# Tuning a minibinder against a Cohnella PepSY protein

A phenylalanine, set in a loop just after a glycine and a proline, marked the site on this PepSY domain-containing protein from an unclassified Cohnella. Nearby lay strands bearing aromatic and charged side chains. Nothing was assayed: every structure and binding outcome here was a computer prediction.

Target: MLFEKLKLALMIVPIFFMAGCSAPEPVSQDYAALTNKQTNKTIALGMKEEEITDILGEPETKDDESLTDLALYNYGNGLTVGFREGKAIWLVLESAESGYATKIGELTVGKSLEQAKQAYAFEGSPGKGPFDFIHTFKLLVEDNKVIGQLLEAEGTPYYWIECYIDEDGIIYKLLITNHEMIEPPAD

Starting 65-residue binder: MDLRELQKILISYDVDEAMEIFKIIYKHYDDFSDIYRDELSFLHNMLENYYGEEEFDKAYEKVKK

This is the structural model for those sequences.
């Protein structure tokens, strides 16, 4: 009698616990994604220009004045996507008004640096010299997971996230890119 | 000029030599468009990561004078 009740309780408790606690862990791509919760749409690094156009529509302006062969599409409300060879490798938020925020931590303009540290689970690197207003998160990727902050510029792939910070530690610009930004063009 | 080729050249030098070259870019920073500034900030942060924060800071302080 007591043994049967304990055995049943053990079977029920694991099942209930698993169902109530099963939030999926982020995959590495989630750290390079912007999501609009009102539309449930997501854009991310590595997406083709056509895929981004299907989601965002046509840009308001295009600019190919770039030191790295980026085609920069400004979608208005502070959202810019940079393409190289038709692939998104550069995401910029300069306003909260686009409705897009980072998939990890829902970061956008107006969030704090401390919220970014909590979202990415790393301290990041404070800016120095003429760029002391930029706080950087360099996130090493292994087996489709973010496994740590890369401090020494060793290892690929990685995501590179720049938080432009005002005097109060508030984000006024967010930039997401990856290791491909600095890779020399093929001969 | 492609910034990736500049980065490739800069990392072939020691940190003090690379910083002297990058100082020329700093001198003209206010003349650049916002897009160029974003790309140059990325190069700066990449160089800092490549040489190490402490060594890069020391080099910057030398040219800042």
């Amino acid at each position: 009698m007591l043994f049967e009740k304990l055995k049943l309780a053990l079977m029920i408790v694991p099942i209930f616990f698993m169902a109530g606690c099963s939030a999926p862990e982020p995959v590495s791509q989630d750290y390079a994604a912007l999501t609009n919760k009102q539309t449930n749409k997501t854009i991310a690094l590595g997406m083709k220009e056509e895929e981004i156009t299907d989601i965002l529509g046509e840009p308001e302006t295009k600019d190919d004045e770039s030191l790295t062969d980026l085609a920069l599409y400004n979608y208005g409300n502070g959202l810019t996507v940079g393409f190289r060879e038709g692939k998104a490798i550069w995401l910029v938020l300069e306003s909260a008004e686009s409705g897009y925020a980072t998939k990890i931590g829902e970061l956008t303009v107006g969030k704090s640096l401390e919220q970014a540290k909590q979202a990415y689970a790393f301290e990041g690197s404070p800016g120095k010299g003429p760029f002391d207003f930029i706080h950087t998160f360099k996130l090493l990727v292994e087996d489709n997971k973010v496994i740590g902050q890369l401090l020494e510029a060793e290892g690929t792939p990685y995501y590179w996230i720049e938080c432009y910070i005002d005097e109060d530690g508030i984000i006024y610009k967010l930039l997401i890119t990856n290791h491909e930004m600095i890779e020399p063009p093929a001969d | 000029m492609d910034l990736r080729e500049l980065q490739k050249i800069l990392i072939s030098y020691d940190v003090d030599e690379a910083m002297e070259i990058f100082k020329i870019i700093y001198k003209h920073y206010d003349d650049f468009s916002d897009i160029y500034r974003d790309e140059l900030s990325f190069l700066h942060n990449m160089l800092e990561n490549y040489y190490g924060e402490e060594e890069f800071d020391k080099a910057y302080e030398k040219v800042k004078k």

Each step was built on and compared with the current lead, initially the starting design.

## Helix 1 and the middle of helix 3

Step 1 was R4→L/Y60→N. The binder's R4 had hydrogen-bonded to the target's T68 backbone and lain along M181 to P185, near the like-charged R84, while binder Y60 rested on target G129 and P130. Predicted binding was essentially unchanged. L4 made no lasting contact and N60 met target K128 and G129, but binder Q7 and I11 reached target P185, perhaps compensating.

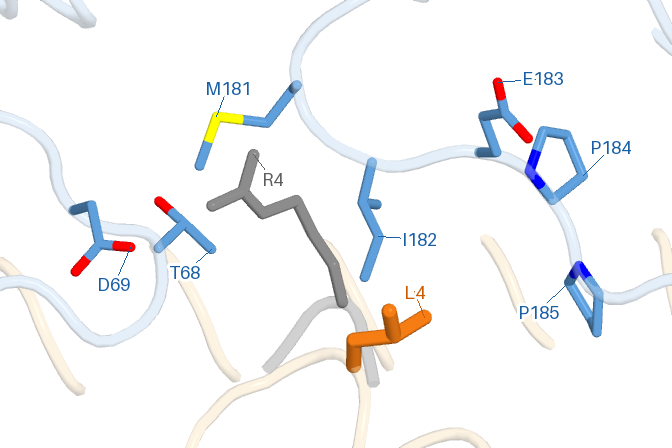
R4→L near target T68 and M181 to P185, with the old side chain gray, the new one orange and target residues blue. Only one of the repeated predictions is pictured each time, with dashes for its possible hydrogen bonds; the discussion ignores those that don't recur across predictions.

Step 2 put R4→V alone at that position between the target's T68 and C-terminal stretch. This was expected to be a weaker binder. It could not be placed reliably, so valine's poor fit in helices was only a possible cause.

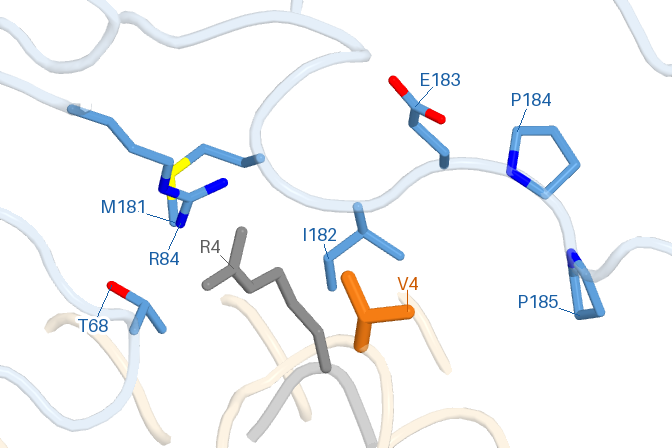
R4→V with target T68, R84 and M181 to P185.

In step 3, E39→H replaced a glutamate that hydrogen-bonded to target S66 and T68 and to the L67 and T68 backbone. The substitution was predicted to diminish binding sharply. No trustworthy complex emerged; histidine probably could not reproduce a carboxylate's grip on that loop.

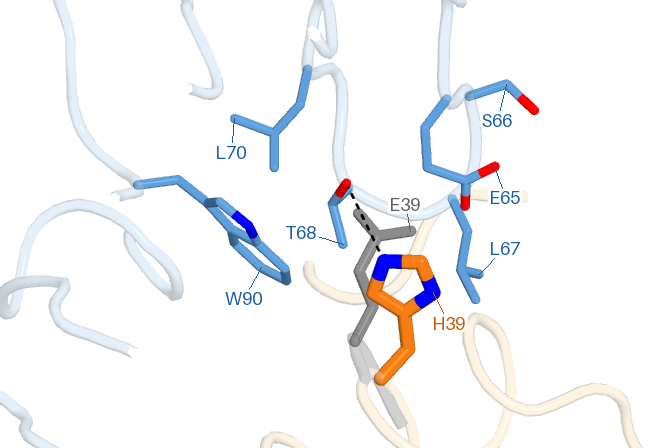
E39→H with target S66, L67, T68 and W90.

Step 4, R4→H/F42→H, changed the arginine along with a phenylalanine nestled against target W160, T177, M181 and I182. A much weaker binder was expected, and its placement was uncertain. A polar ring may have suited that largely hydrophobic patch poorly, though either substitution could have been responsible.

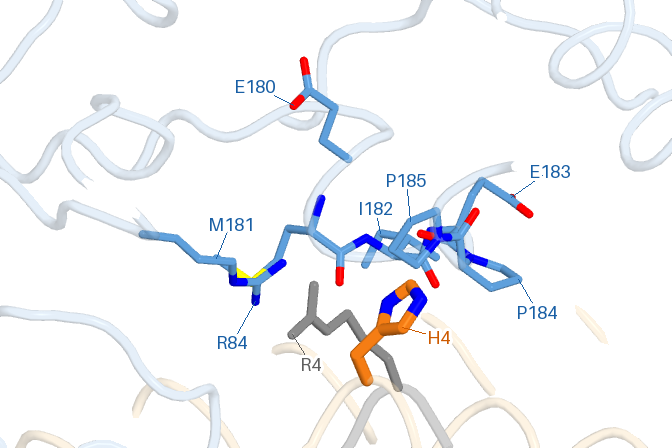
R4→H with target R84 and E180 to P185.

R4→D/L40→I, step 5, reversed the charge near target R84 and altered a leucine touching target L67. The pair was predicted to diminish binding. No dependable model showed why, but offering R84 an opposite charge was not enough in this combination.

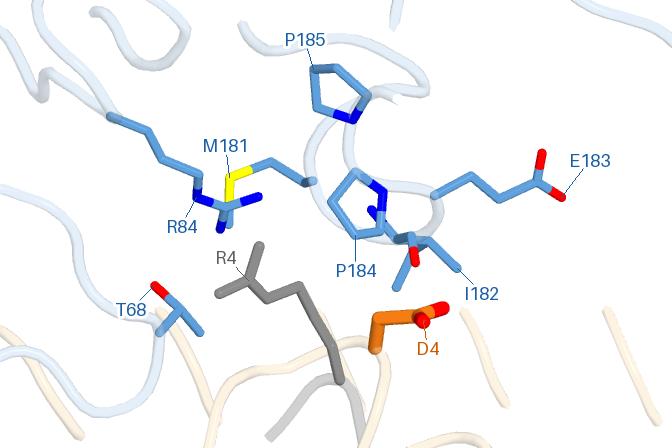
R4→D with target T68, R84 and M181 to P185.

## The K128 to F131 loop and the C-terminal stretch

Step 6 was S41→T/D57→H. Binder S41 had touched target F131 and hydrogen-bonded to Y164, and binder D57 had formed a salt bridge with target K128. Expected binding held level. T41 lost the hydrogen bond but added target I134, and H57 still touched K128, so added packing may have offset the polar losses.

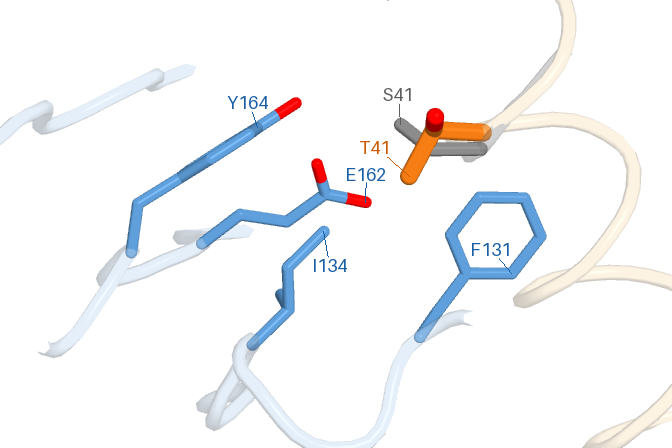
S41→T with target F131, I134, E162 and Y164.

Step 7, E53→Q/Y60→F, involved a glutamate that only grazed target S125 and the tyrosine on target G129 and P130. The prediction hardly moved. Q53 stayed peripheral and F60 kept the same partners, suggesting the hydroxyl was dispensable.

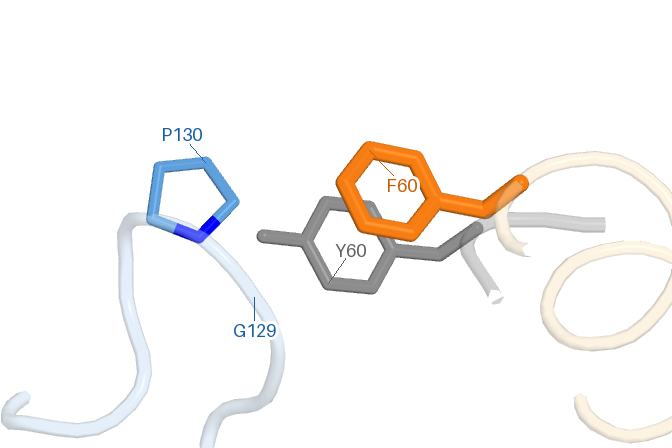
Y60→F with target G129 and P130.

Step 8 tried R4→Q at the arginine alongside target M181 to P185. Binding was predicted to diminish greatly, with no credible bound arrangement. Since leucine had been tolerated alongside Y60→N, no simple rule of charge or length explained this position.

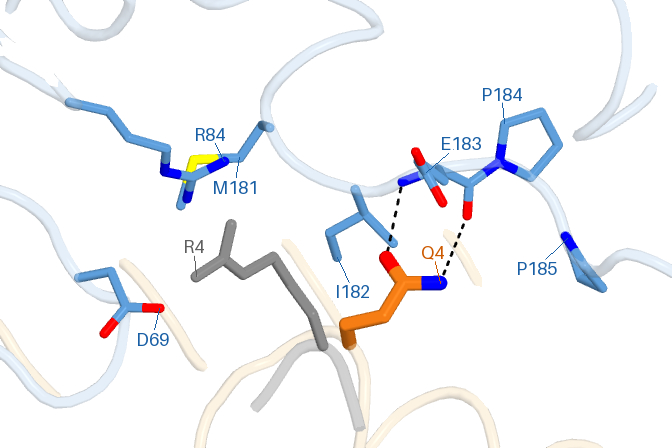
R4→Q with target D69, R84 and M181 to P185.

In step 9, K8→N/Y26→Q replaced a lysine brushing target P184 and a tyrosine lying on target P130. The variant was expected to be a far weaker binder and lacked a reliable placement. Losing an aromatic ring against proline was a plausible cause, but neither substitution was tested alone.

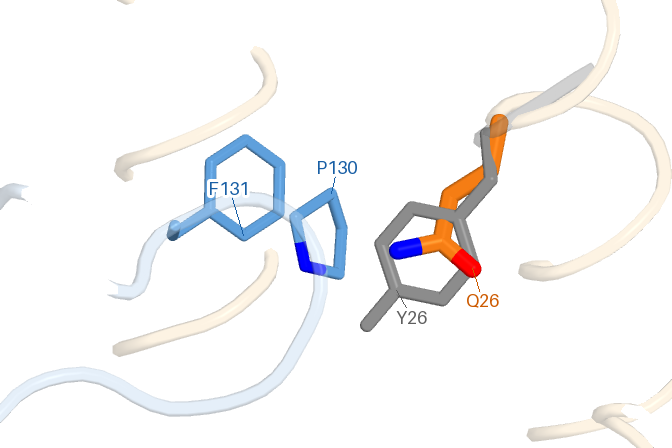
Y26→Q with target P130 and F131.

## The E65 to D69 loop and the central strands

Step 10, Y36→N, shrank a side chain that had leaned on target E65, S66 and L67. It was predicted to boost binding and became the current lead. N36 kept the L67 contact and hydrogen-bonded to the E65 backbone, so a compact amide apparently suited this loop better than a bulky ring.

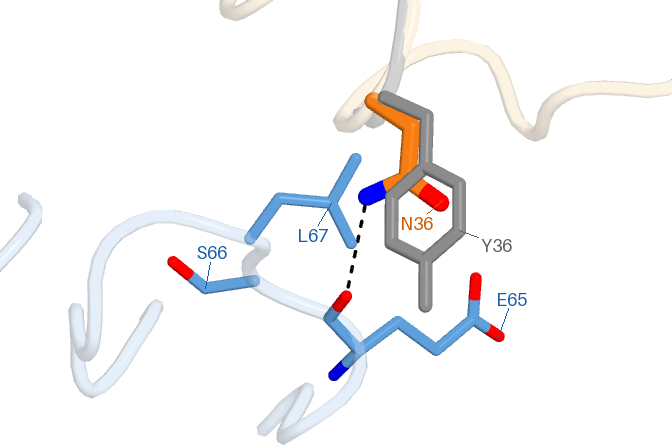
Y36→N with target E65, S66 and L67.

Step 11 was S41→E/E48→L, at the serine bonded to target Y164 and a glutamate skimming target K128. A weaker binder was expected. E41 retained the Y164 bond and touched target F131 and I134, while L48 met K128. Placing an acid near target E162, or removing one near K128, may have outweighed those contacts.

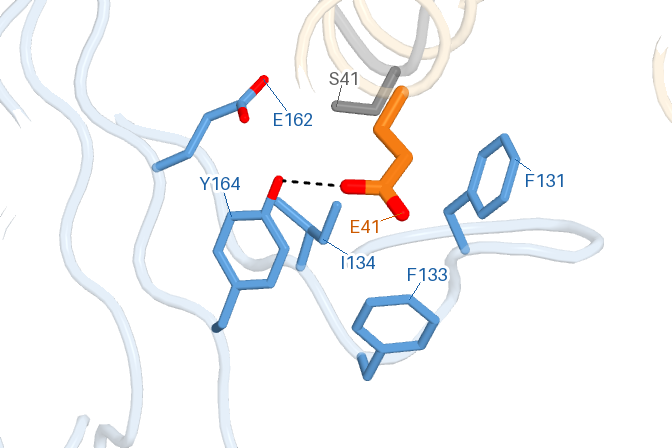
S41→E with target F131, I134, E162 and Y164.

In step 12, D2→Y/F32→W changed an aspartate at the fringe of target L67 to D69 and a phenylalanine against target L67. Predicted binding stayed about the same. The binder shifted, Y2 settled on L67 and D69, and W32 had no persistent partner, which looked like an even trade.

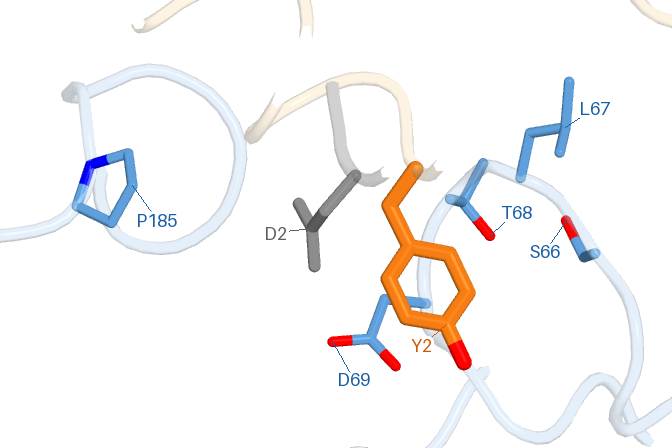
D2→Y with target S66 to D69 and P185.

Step 13 made L3→I, where leucine touched target L67 and T68 and shared a backbone hydrogen bond with L67. This was predicted to diminish binding. I3 preserved all those contacts, so they did not explain the result; branching close to the backbone may have strained the helix's start.

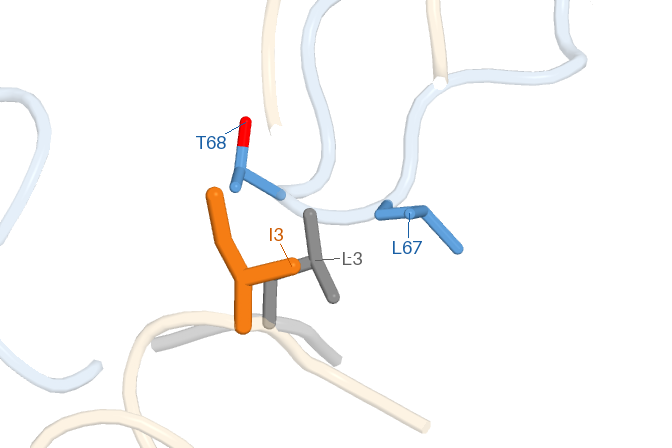
L3→I with target L67 and T68.

E5→S/F42→Y, step 14, altered a glutamate against target P185 and the phenylalanine beside target W160. The design was expected to be a much weaker binder. S5 lost its hold, while Y42 kept its neighbors and gained a hydrogen bond to target Y158. Burying a hydroxyl might have been costly, but the two effects were not separated.

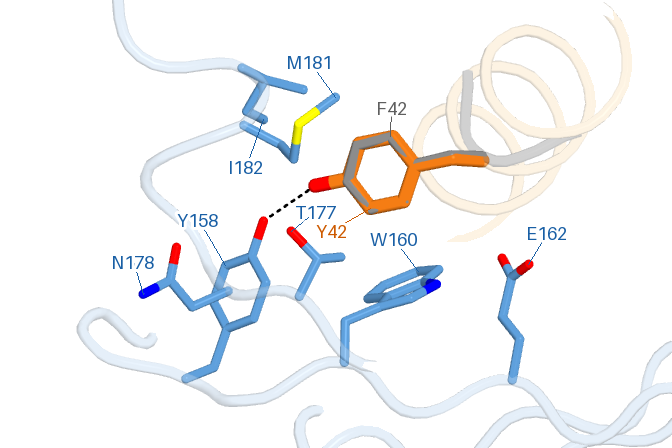
F42→Y with target Y158, W160, T177, M181 and I182.

Step 15, N36→D, exchanged the amide bonded to the target's E65 backbone for an acid. It was predicted to diminish binding steeply. D36 still touched target L67, but the hydrogen bond vanished. Aspartate's side chain cannot normally donate to a backbone carbonyl, and it probably also repelled this acidic loop.

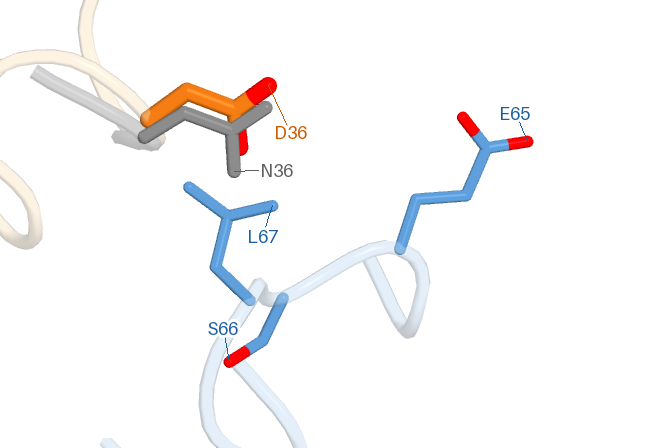
N36→D with target E65, S66 and L67.

## Around F131 and the binder's N-terminus

Step 16 introduced H44→Y where histidine lay on target P130 and F131. Expected to be a stronger binder, this design became the current lead, with N36 retained. Y44 had the same partners, and binder F22 now also reached F131. The larger ring likely covered this nonpolar surface better.

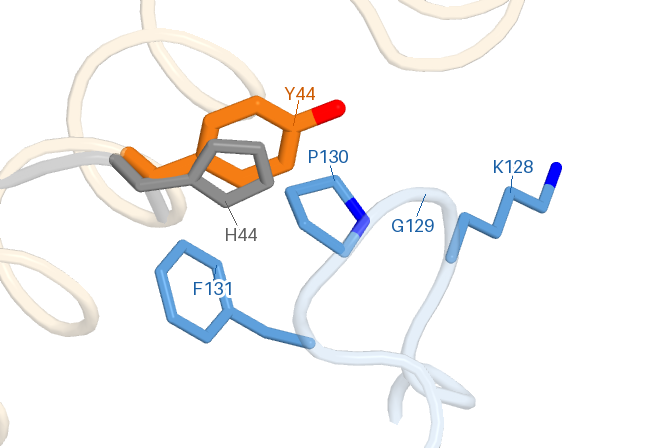
H44→Y with target K128, G129, P130 and F131.

In step 17, S41→H replaced the serine touching target F131 and bonded to Y164. No real change in binding was predicted. H41 contacted target F131 and I134 and hydrogen-bonded to E162 instead, apparently exchanging one polar partner for another.

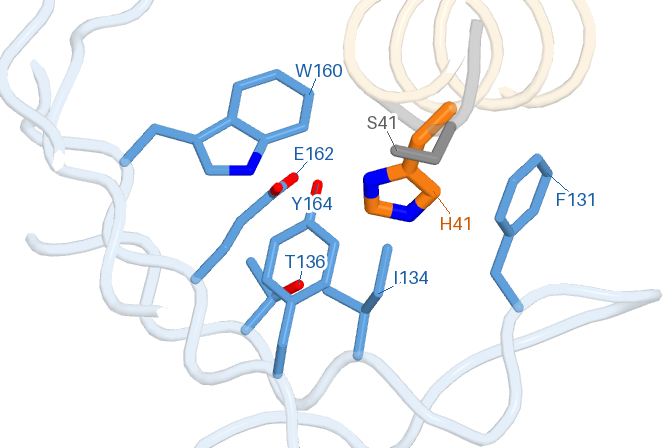
S41→H with target F131, I134, E162 and Y164.

Step 18, D2→K/S41→H, combined that serine substitution with one at the aspartate loosely adjoining target L67 and T68. The pair was predicted to boost binding, and both were kept. H41 again bonded to target E162, while K2 lay against target L67 and formed a backbone-to-backbone hydrogen bond with it. Since S41→H alone had been neutral, D2→K seemed to supply the gain, at least alongside H41, perhaps because lysine suited the acidic surroundings.

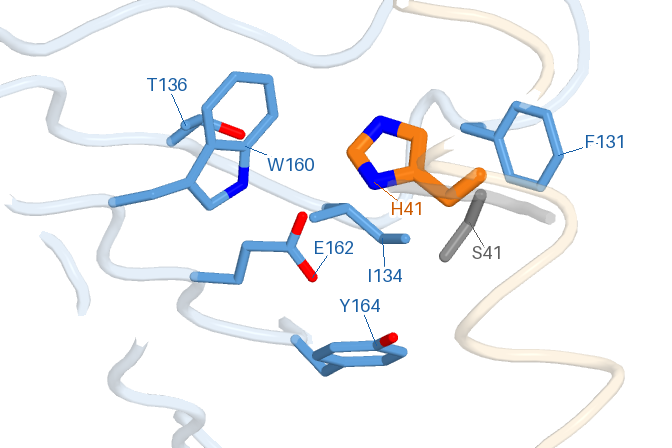
S41→H with target F131, I134, W160, E162 and Y164.

## What this target wants

The best design carried D2→K/Y36→N/S41→H/H44→Y. It was expected to be a far stronger binder than the start, and its interface was modelled with confidence.

Final binder: MKLRELQKILISYDVDEAMEIFKIIYKHYDDFSDINRDELHFLYNMLENYYGEEEFDKAYEKVKK

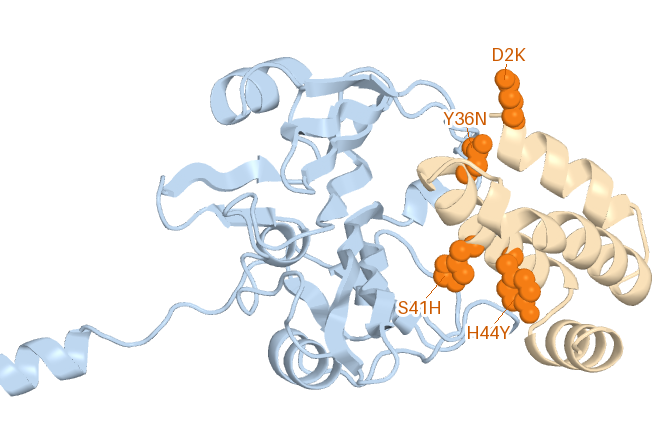
The final complex, with the target pale blue, the binder pale orange and side chains that differ from the start as orange spheres.

At the target's E65 to D69 loop, the predictions favored precise hydrogen bonding: glutamate at binder position 39 and a neutral amide at 36, with lysine at 2 and leucine at 3 against target L67. They disfavored histidine at 39, aspartate at 36 and isoleucine at 3.

Over target P130 and F131 they favored aromatic rings, particularly binder Y44 and, less certainly, Y26. Binder F42 covered target W160, M181 and I182 and looked worth keeping, although its more polar replacements were only tried in pairs. Binder D38, bonded to target Y164 and K173, was never varied.

Binder position 41 accepted serine, histidine or, in a pair, threonine, while glutamate there looked risky. Positions 53, 57 and 60 appeared forgiving. Arginine remained the safest predicted choice at position 4, even though its contacts did not explain why.